# Fitting a nanobody to the helices of ribosomal protein bS20

A leucine sits among charged side chains on a helical face of bS20, a protein of the small bacterial ribosomal subunit. Here we compare a series of nanobody variants modelled against that face. Every structure and outcome comes from a prediction model, not an experiment, and real binding may differ.

Target sequence: MANIKSQKKRNKQNEANRLRNRVVRGSTRTAVAKARTAVVEKQENSEELVLKAIIALDKAAQKGIIHKNNAARKKSHLMKKLAASKQG

Starting nanobody: EVQLVESGGGLVQPGGSLRLSCAASGFTFDKYSIIGWVRRAPGKGEELVARLSIAFRRTYYADSVKGRFTISADISKNTAYLQMNSLRVEDTAVYYCARKGYGDDPDDMETIWGQGTLVTVSS

The predicted pose of the binder on its target:
Amino acid sequence: MANIKSQKKRNKQNEANRLRNRVVRGSTRTAVAKARTAVVEKQENSEELVLKAIIALDKAAQKGIIHKNNAARKKSHLMKKLAASKQG
Amino acid sequence: EVQLVESGGGLVQPGGSLRLSCAASGFTFDKYSIIGWVRRAPGKGEELVARLSIAFRRTYYADSVKGRFTISADISKNTAYLQMNSLRVEDTAVYYCARKGYGDDPDDMETIWGQGTLVTVSS
């Protein structure tokens, strides 16, 4: 016999999780984009924005919201671009 | 209780050396932490002396101390340091340690200040 009440509660929890994960992915993408722009434009706050993007990527990966390999690749790219911008 | 405790201050002759320590309790220095040393001389405003970004391993030094002071941190001991060499009378001040940290939301920034340690450089 199906437990309709338990299934509805589980479905509501799954939907809440999907919404939260979408928000985290969105805010993470925004943080990465802001950091990229700041580095390319050599903004004074580029180091801070890259740090914020790294934090967002690490936290999202730790929560399993994005893949660890994806987070690592994006962090590496940002840190390389930041280092290059500070040399010139 | 969240706090930073500075130590290692004291009286030293010009040309001498001191090492200041800044021990964190109630929280940890992590790879996202930014650590700073700020000094306040009698009758003067605050001066950022040194700053360390742990994540980027990047340092900043005020021109007045460049080449003489070195900031560092040992995360395993939860302690930051300021090595002060070739001290001058002008370095006399209260030295404060500060840590800027971030929560799960990168926009949740928090700065914690120590109570300060007195450094007196005098003959």

Residues are numbered sequentially along each chain, not by an antibody scheme.

That leucine is the target's Leu51. At the start, all three binding loops of the nanobody meet it, through Tyr32 and Ile34 in CDR1, Phe56 in CDR2 and Tyr102 in CDR3. Around them, binder Lys31, Arg58, Asp104 and Asp107 form salt bridges with target Asp58, Glu47, Lys59 and Lys52, respectively. Each trial modifies the current lead, the best design so far, and is judged against it.

## 1. What does Phe56→Leu + Met109→Glu do?

The pair is predicted to be beneficial and gives us a new lead. In CDR2, leucine keeps the phenylalanine's contacts with target Glu47, Leu51 and Leu82 but gives up Val50, Ile54 and Met79. In CDR3, Glu109 replaces an unengaged methionine and sits near the like-charged target Glu48, while binder Pro106 loses its packing. These contacts do not explain the gain, and neither mutation can be credited alone.

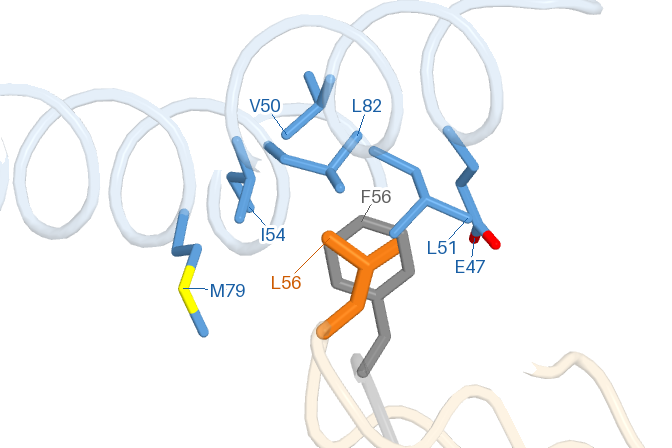
Phe56→Leu, with the old side chain in gray, the new one in orange, and target Glu47, Val50, Leu51, Ile54, Met79 and Leu82 in blue. Each close-up shows one of several predicted models, with close polar atoms joined by dashes; the text goes by what most predictions agree on, which may be fewer bonds.

## 2. How does Ser53→Tyr fare?

The modelled interface deteriorates sharply. Ser53 in CDR2 has no stable contact with the target, and with tyrosine there the nanobody cannot be placed reliably. That leaves no trustworthy contacts to explain the result, and the current lead keeps its serine.

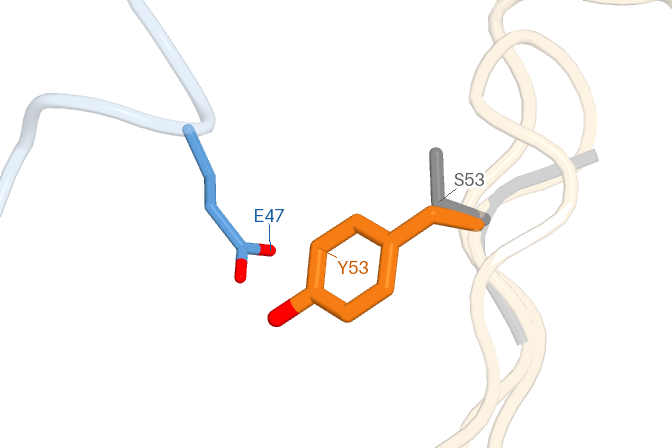
Ser53→Tyr beside target Glu47, with the variant overlaid on the earlier design's pose.

## 3. What happens with Arg58→Asp?

This charge reversal is predicted to be strongly deleterious. Arg58 in CDR2 forms a salt bridge with target Glu47 and lies against Leu82 and Lys86, whereas the aspartate variant has no convincing binding arrangement. A short, acidic side chain probably loses that reach and may repel the glutamate.

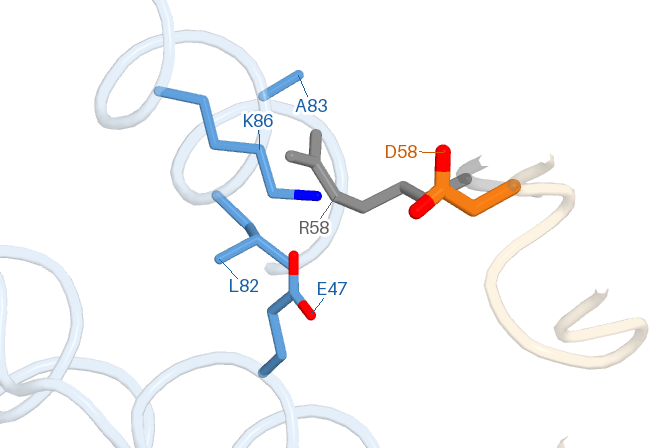
Arg58→Asp with target Glu47, Leu82, Ala83 and Lys86.

## 4. What is the effect of Leu56→Ser?

The modelled interface deteriorates severely. Leu56 rests against target Glu47, Leu51 and Leu82, but with serine the nanobody's position becomes uncertain. A small polar group is probably a poor cover for this largely hydrophobic patch.

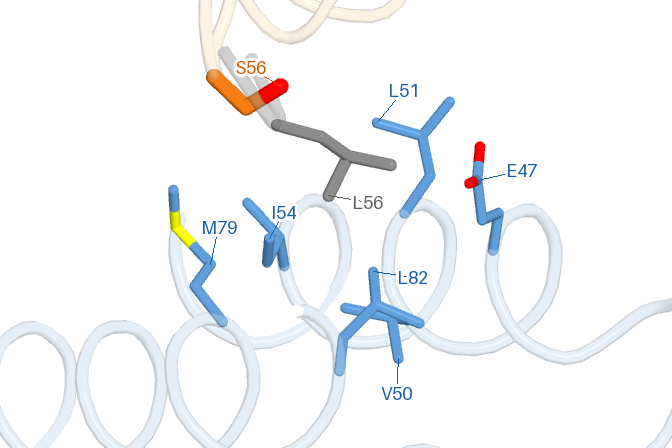
Leu56→Ser overlaid on the earlier pose, near target residues including Glu47, Leu51 and Leu82.

## 5. What does Ala55→Ile change?

The modelled interface improves, and the mutation joins the current lead. Alanine at this CDR2 position only grazes target Leu51 and Met79. Isoleucine also touches lightly, but reaches target Ile54 and Asp58 as well.

Elsewhere, binder Pro106 regains its packing against target Lys52 and Ile55, binder Asp107 pairs with that lysine, and binder Leu56 loses its contact with target Leu51. The larger hydrophobic side chain may help by subtly changing how the loops sit.

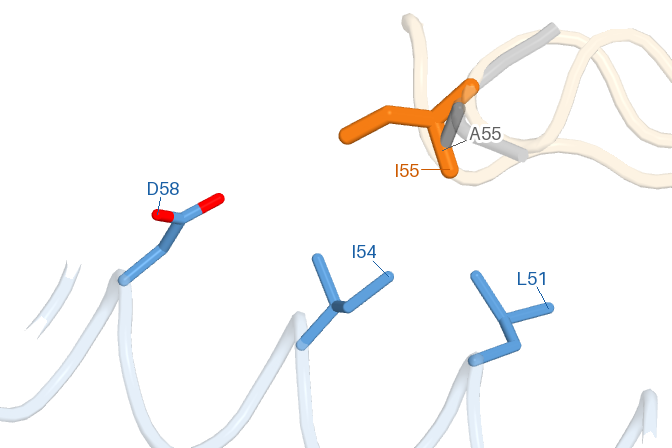
Ala55→Ile beside target Leu51, Ile54 and Asp58.

## 6. How does Tyr102→Arg + Gly103→Arg compare?

Together these CDR3 mutations are predicted to be deleterious. Tyr102 covers target Leu51, Lys52 and Ile55, of which arginine retains only Ile55. Arg103 loses the glycine's faint contact with target Ile55 and Lys59.

The salt bridges from binder Lys100 to target Glu48 and from binder Asp104 to target Lys59 also disappear. Extra positive charge near the target's lysines may unsettle the loop, though the blame cannot be divided between the mutations.

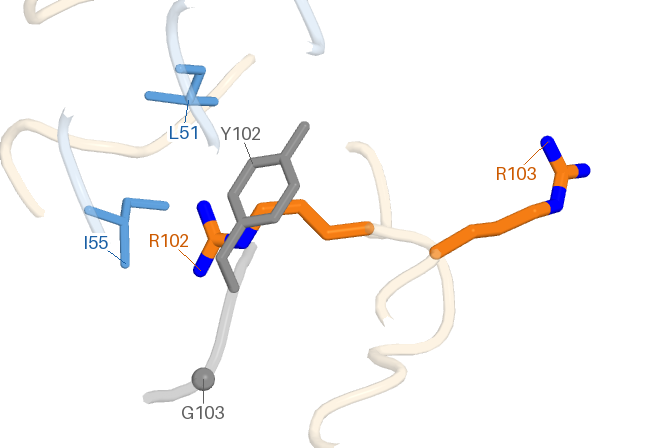
Tyr102→Arg + Gly103→Arg near target Leu51 and Ile55, with the old binder overlaid on the new pose.

## 7. What follows from Leu56→Trp?

The modelled interface deteriorates greatly. Leucine contacts target Glu47 and Leu82, while tryptophan leaves Glu47 and spreads across Val50, Leu51, Ile54, Met79 and Leu82. Meanwhile, binder Arg58 loses its packing against target Leu82 and Lys86, as does binder Tyr32 against target Asp58. The bulky ring seems to gain its contacts at the expense of other residues.

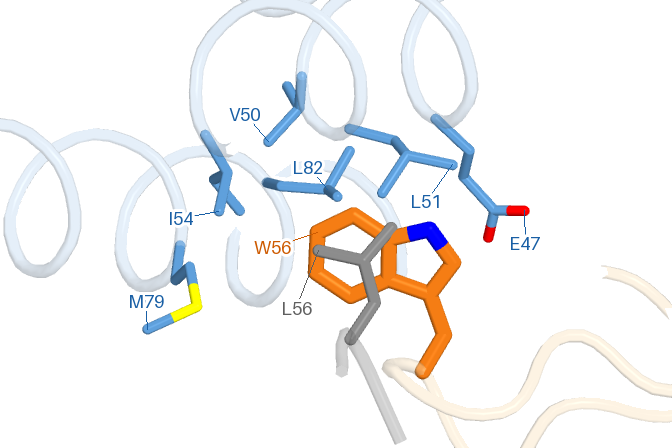
Leu56→Trp among target Glu47, Val50, Leu51, Ile54, Met79 and Leu82.

## 8. What does Arg58→Lys do?

The swap is predicted to be deleterious, although it preserves the charge. Lysine still lies against target Glu47 and Leu82, but loses the salt bridge and brings its charge near target Lys86. Arginine's longer reach and broad guanidinium group probably fit this spot better.

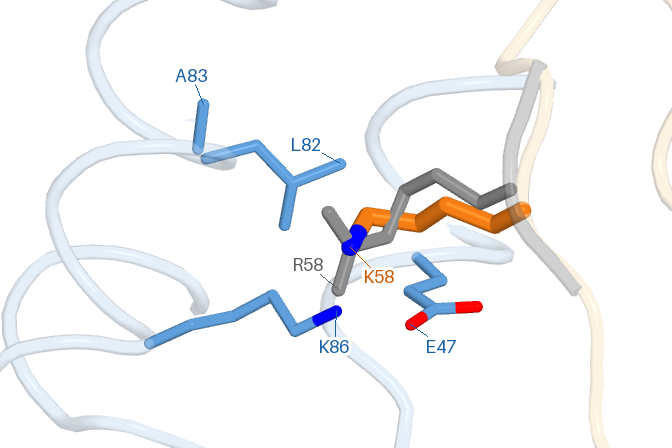
Arg58→Lys with target Glu47, Leu82, Ala83 and Lys86.

## 9. How does Arg58→Gly + Gly103→Met fare?

Here the modelled interface deteriorates sharply. Glycine gives up the arginine's salt bridge and packing, and merely brushes target Glu47 and Lys86. Met103 skims target Ile55 and Lys59, much as Gly103 does. Losing the arginine is the likelier cause, given the other substitutions there, but this trial does not isolate it.

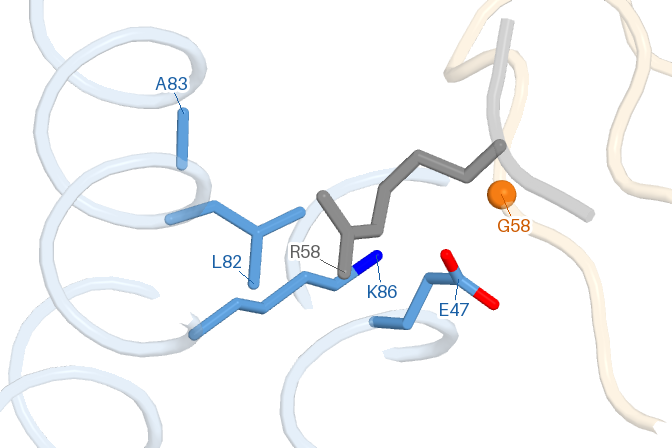
Arg58→Gly near target Glu47, Leu82, Ala83 and Lys86.

## 10. What happens with Tyr102→Phe?

The mutation is predicted to be neutral, so tyrosine stays. Phenylalanine covers the same target residues, Leu51, Lys52 and Ile55. This suggests that the ring does the useful work and the hydroxyl adds little.

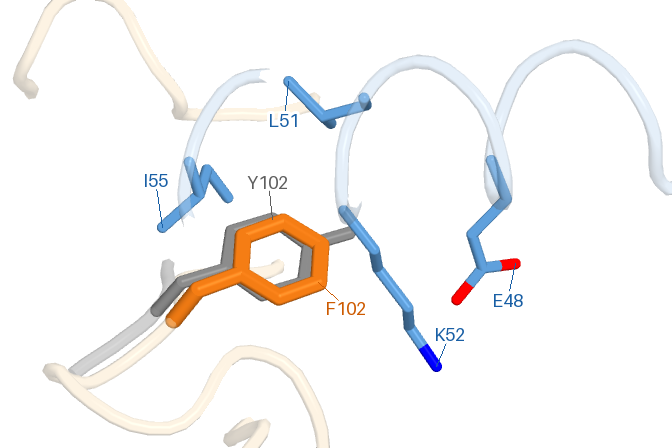
Tyr102→Phe with target Glu48, Leu51, Lys52 and Ile55.

## 11. What is the effect of Ser53→Phe?

The modelled interface improves, and Phe53 is carried forward. Where serine makes no lasting contact, the ring lies against target Glu47, Glu48 and Leu51, although binder Asp107 loses its salt bridge to target Lys52.

Phenylalanine plausibly covers both the leucine and the nonpolar stems of the glutamates. Tyrosine, which fares so poorly in trial 2, differs only by a hydroxyl, so that group may have no room. The comparison is imperfect, however, because that variant also lacks the binder's Ile55.

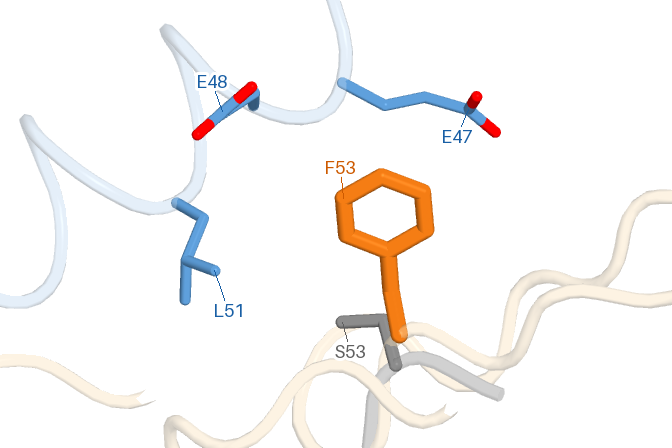
Ser53→Phe beside target Glu47, Glu48 and Leu51.

## 12. What does Asp104→Arg change?

This reversal is predicted to be neutral and is not kept. Asp104 in CDR3 forms a salt bridge with target Lys59, which arginine only grazes. The bridge appears dispensable, perhaps because surface charges are nearly as well satisfied by water.

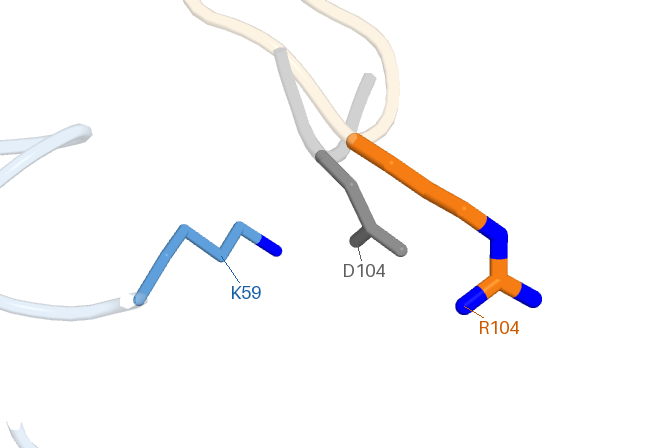
Asp104→Arg beside target Lys59.

## 13. How does Asp107→Gln compare?

The modelled interface holds steady, and aspartate remains. In the current lead, this CDR3 residue makes only glancing contact with target Lys52, and glutamine has no consistent partner. There is apparently little to lose here.

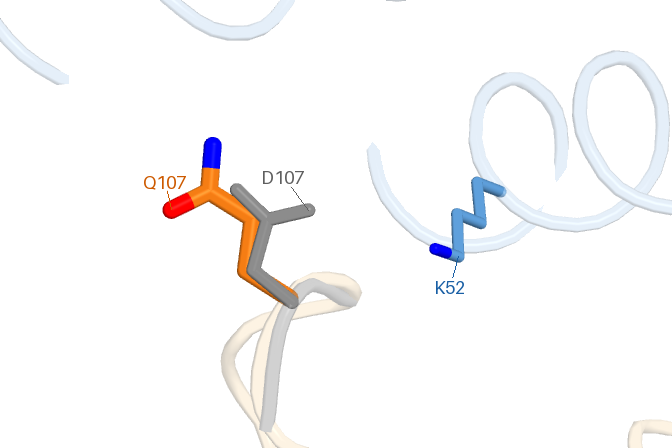
Asp107→Gln near target Lys52.

## 14. What follows from Leu56→Trp + Pro106→Ser?

The combination is predicted to be strongly deleterious. Tryptophan trades the leucine's contact with target Glu47 for Val50, Leu51, Ile54 and Met79, and binder Arg58 again loses target Leu82. In CDR3, serine keeps the proline's contacts with target Lys52 and Ile55. Tryptophan is the main suspect, since it does similar damage alone in trial 7.

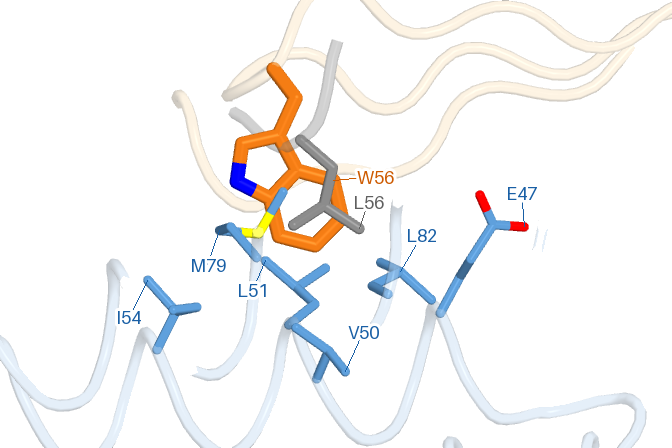
Leu56→Trp with target Glu47, Val50, Leu51, Ile54, Met79 and Leu82.

## 15. What does Ile55→Val do?

Shortening this binder side chain is predicted to be neutral, and isoleucine stays. Valine keeps light contact with target Leu51 and Met79 but no longer reaches Ile54, while binder Lys31 gains a salt bridge to target Asp58. Either branched hydrophobic residue seems adequate.

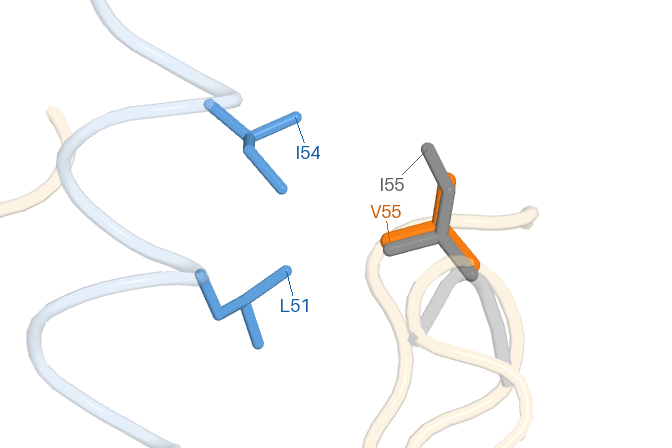
Binder Ile55→Val beside target Leu51 and Ile54.

## 16. How does Tyr102→His fare?

The modelled interface is about as good as before, so the current lead stands. Histidine retains packing against target Leu51 and Ile55, but loses Lys52 and the hydrogen bond that tyrosine now makes to Glu48. Binder Asp107 regains its bridge to target Lys52. As with phenylalanine, a ring over the hydrophobic residues appears sufficient.

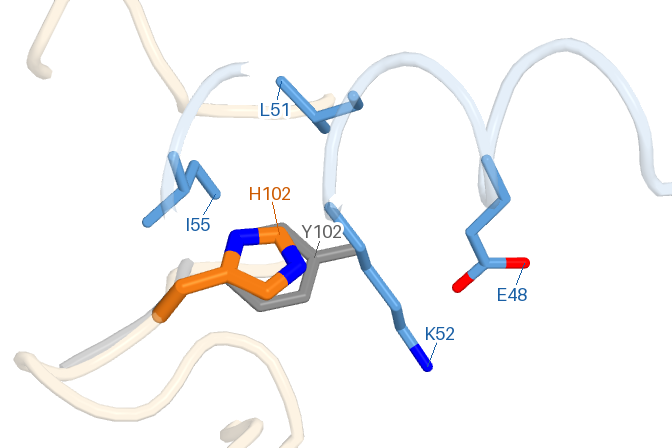
Tyr102→His with target Glu48, Leu51, Lys52 and Ile55.

## 17. What happens with Arg58→Tyr + Glu109→Arg?

The modelled interface deteriorates. Tyr58 replaces the salt bridge to target Glu47 with a hydrogen bond and loses Leu82. Glu109, though close to target Glu48, pairs with target Lys52 in the current lead, whereas Arg109 engages neither.

Binder Pro106 also loses its packing, and Tyr102 takes over from Phe53 against target Glu48. Either lost salt bridge could contribute to the decline.

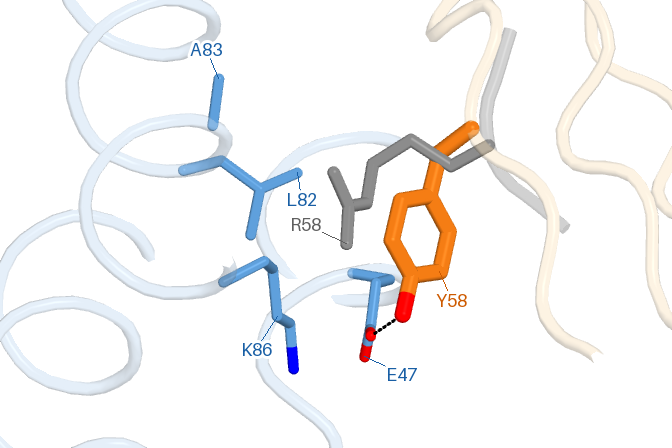
Arg58→Tyr with target Glu47, Leu82, Ala83 and Lys86.

## 18. What is the effect of Phe53→Tyr + Lys100→Pro?

These mutations are predicted to be strongly deleterious. In the current lead, Phe53 covers target Glu47, Glu48 and Leu51, and Lys100 in CDR3 pairs with target Glu48. The variant has no dependable placement on the target. Tyrosine echoes trial 2, but proline removes a charge and constrains the backbone, so either or both could be responsible.

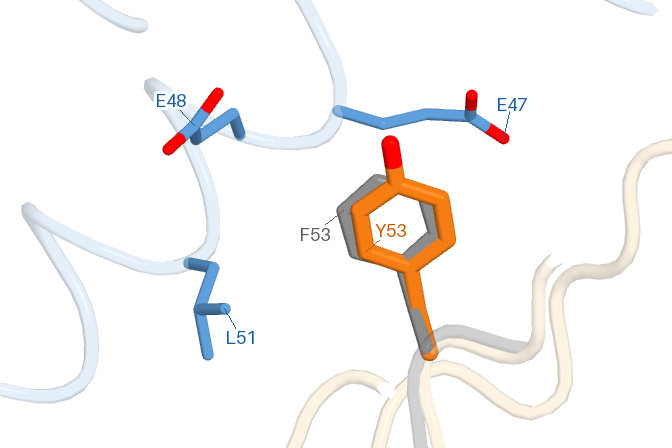
Phe53→Tyr overlaid on the earlier pose, beside target Glu47, Glu48 and Leu51.

## 19. How does Tyr102→Glu + Pro106→Gln compare?

With this pair, the modelled interface deteriorates. Glu102 keeps target Ile55 but loses the tyrosine's contacts with Glu48, Leu51 and Lys52, and Gln106 gives up the proline's packing against target Lys52 and Ile55. Binder Asp108 replaces Glu109 as the lysine's partner. Exchanging both rings for flexible polar side chains probably leaves the hydrophobic surface less well covered.

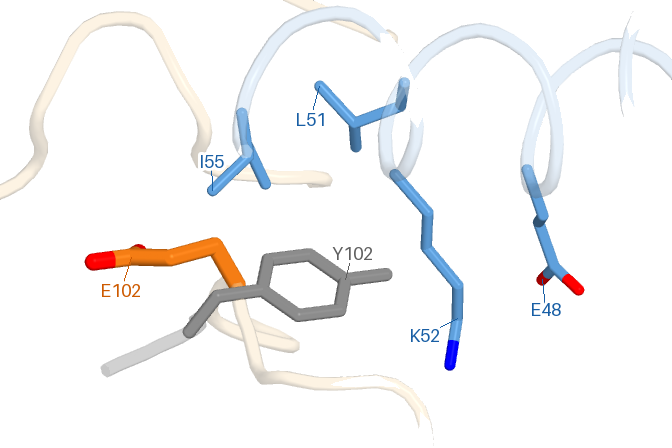
Tyr102→Glu with target Glu48, Leu51, Lys52 and Ile55.

## What does bS20 want from a binder?

The best design overall comes from trial 11 and carries Ser53→Phe + Ala55→Ile + Phe56→Leu + Met109→Glu. It is predicted to be far better than the start, and its interface is modelled with confidence.

Final sequence: EVQLVESGGGLVQPGGSLRLSCAASGFTFDKYSIIGWVRRAPGKGEELVARLFIILRRTYYADSVKGRFTISADISKNTAYLQMNSLRVEDTAVYYCARKGYGDDPDDEETIWGQGTLVTVSS

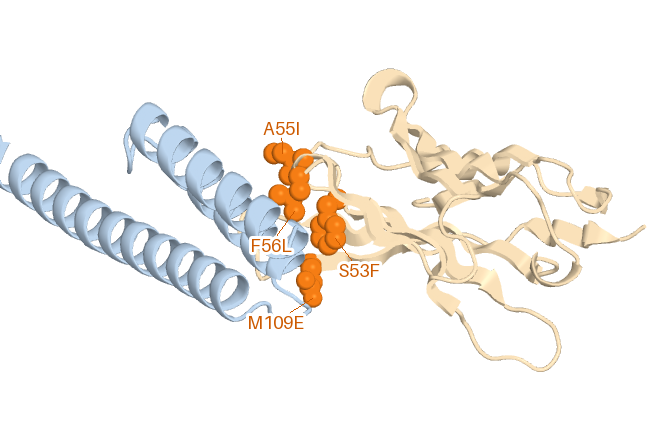
The final complex, with the target in pale blue, the binder in pale orange and the side chains that differ from the start as orange spheres.

The predictions favor hydrophobic cover over target Leu51 and Ile55, supplied by binder Tyr32, Ile34, Phe53, Tyr102 and Pro106, although the first two are never varied. Position 53 does best with phenylalanine, while position 102 accepts tyrosine, phenylalanine or histidine. Nearby in CDR2, moderate bulk is favored: isoleucine or valine at 55 and leucine at 56.

Among the binder's charged residues, Arg58 has the strongest support, combining a salt bridge to target Glu47 with packing against Leu82 and Lys86. Binder Lys100 and Glu109 also form salt bridges, but neither is tested alone. Binder Asp104 and Asp107 tolerate the replacements tried.

The predictions argue against tyrosine at binder position 53, serine or tryptophan at 56, and giving up Arg58. They also disfavor a charged side chain in place of the ring at 102, though that evidence comes only from paired mutations.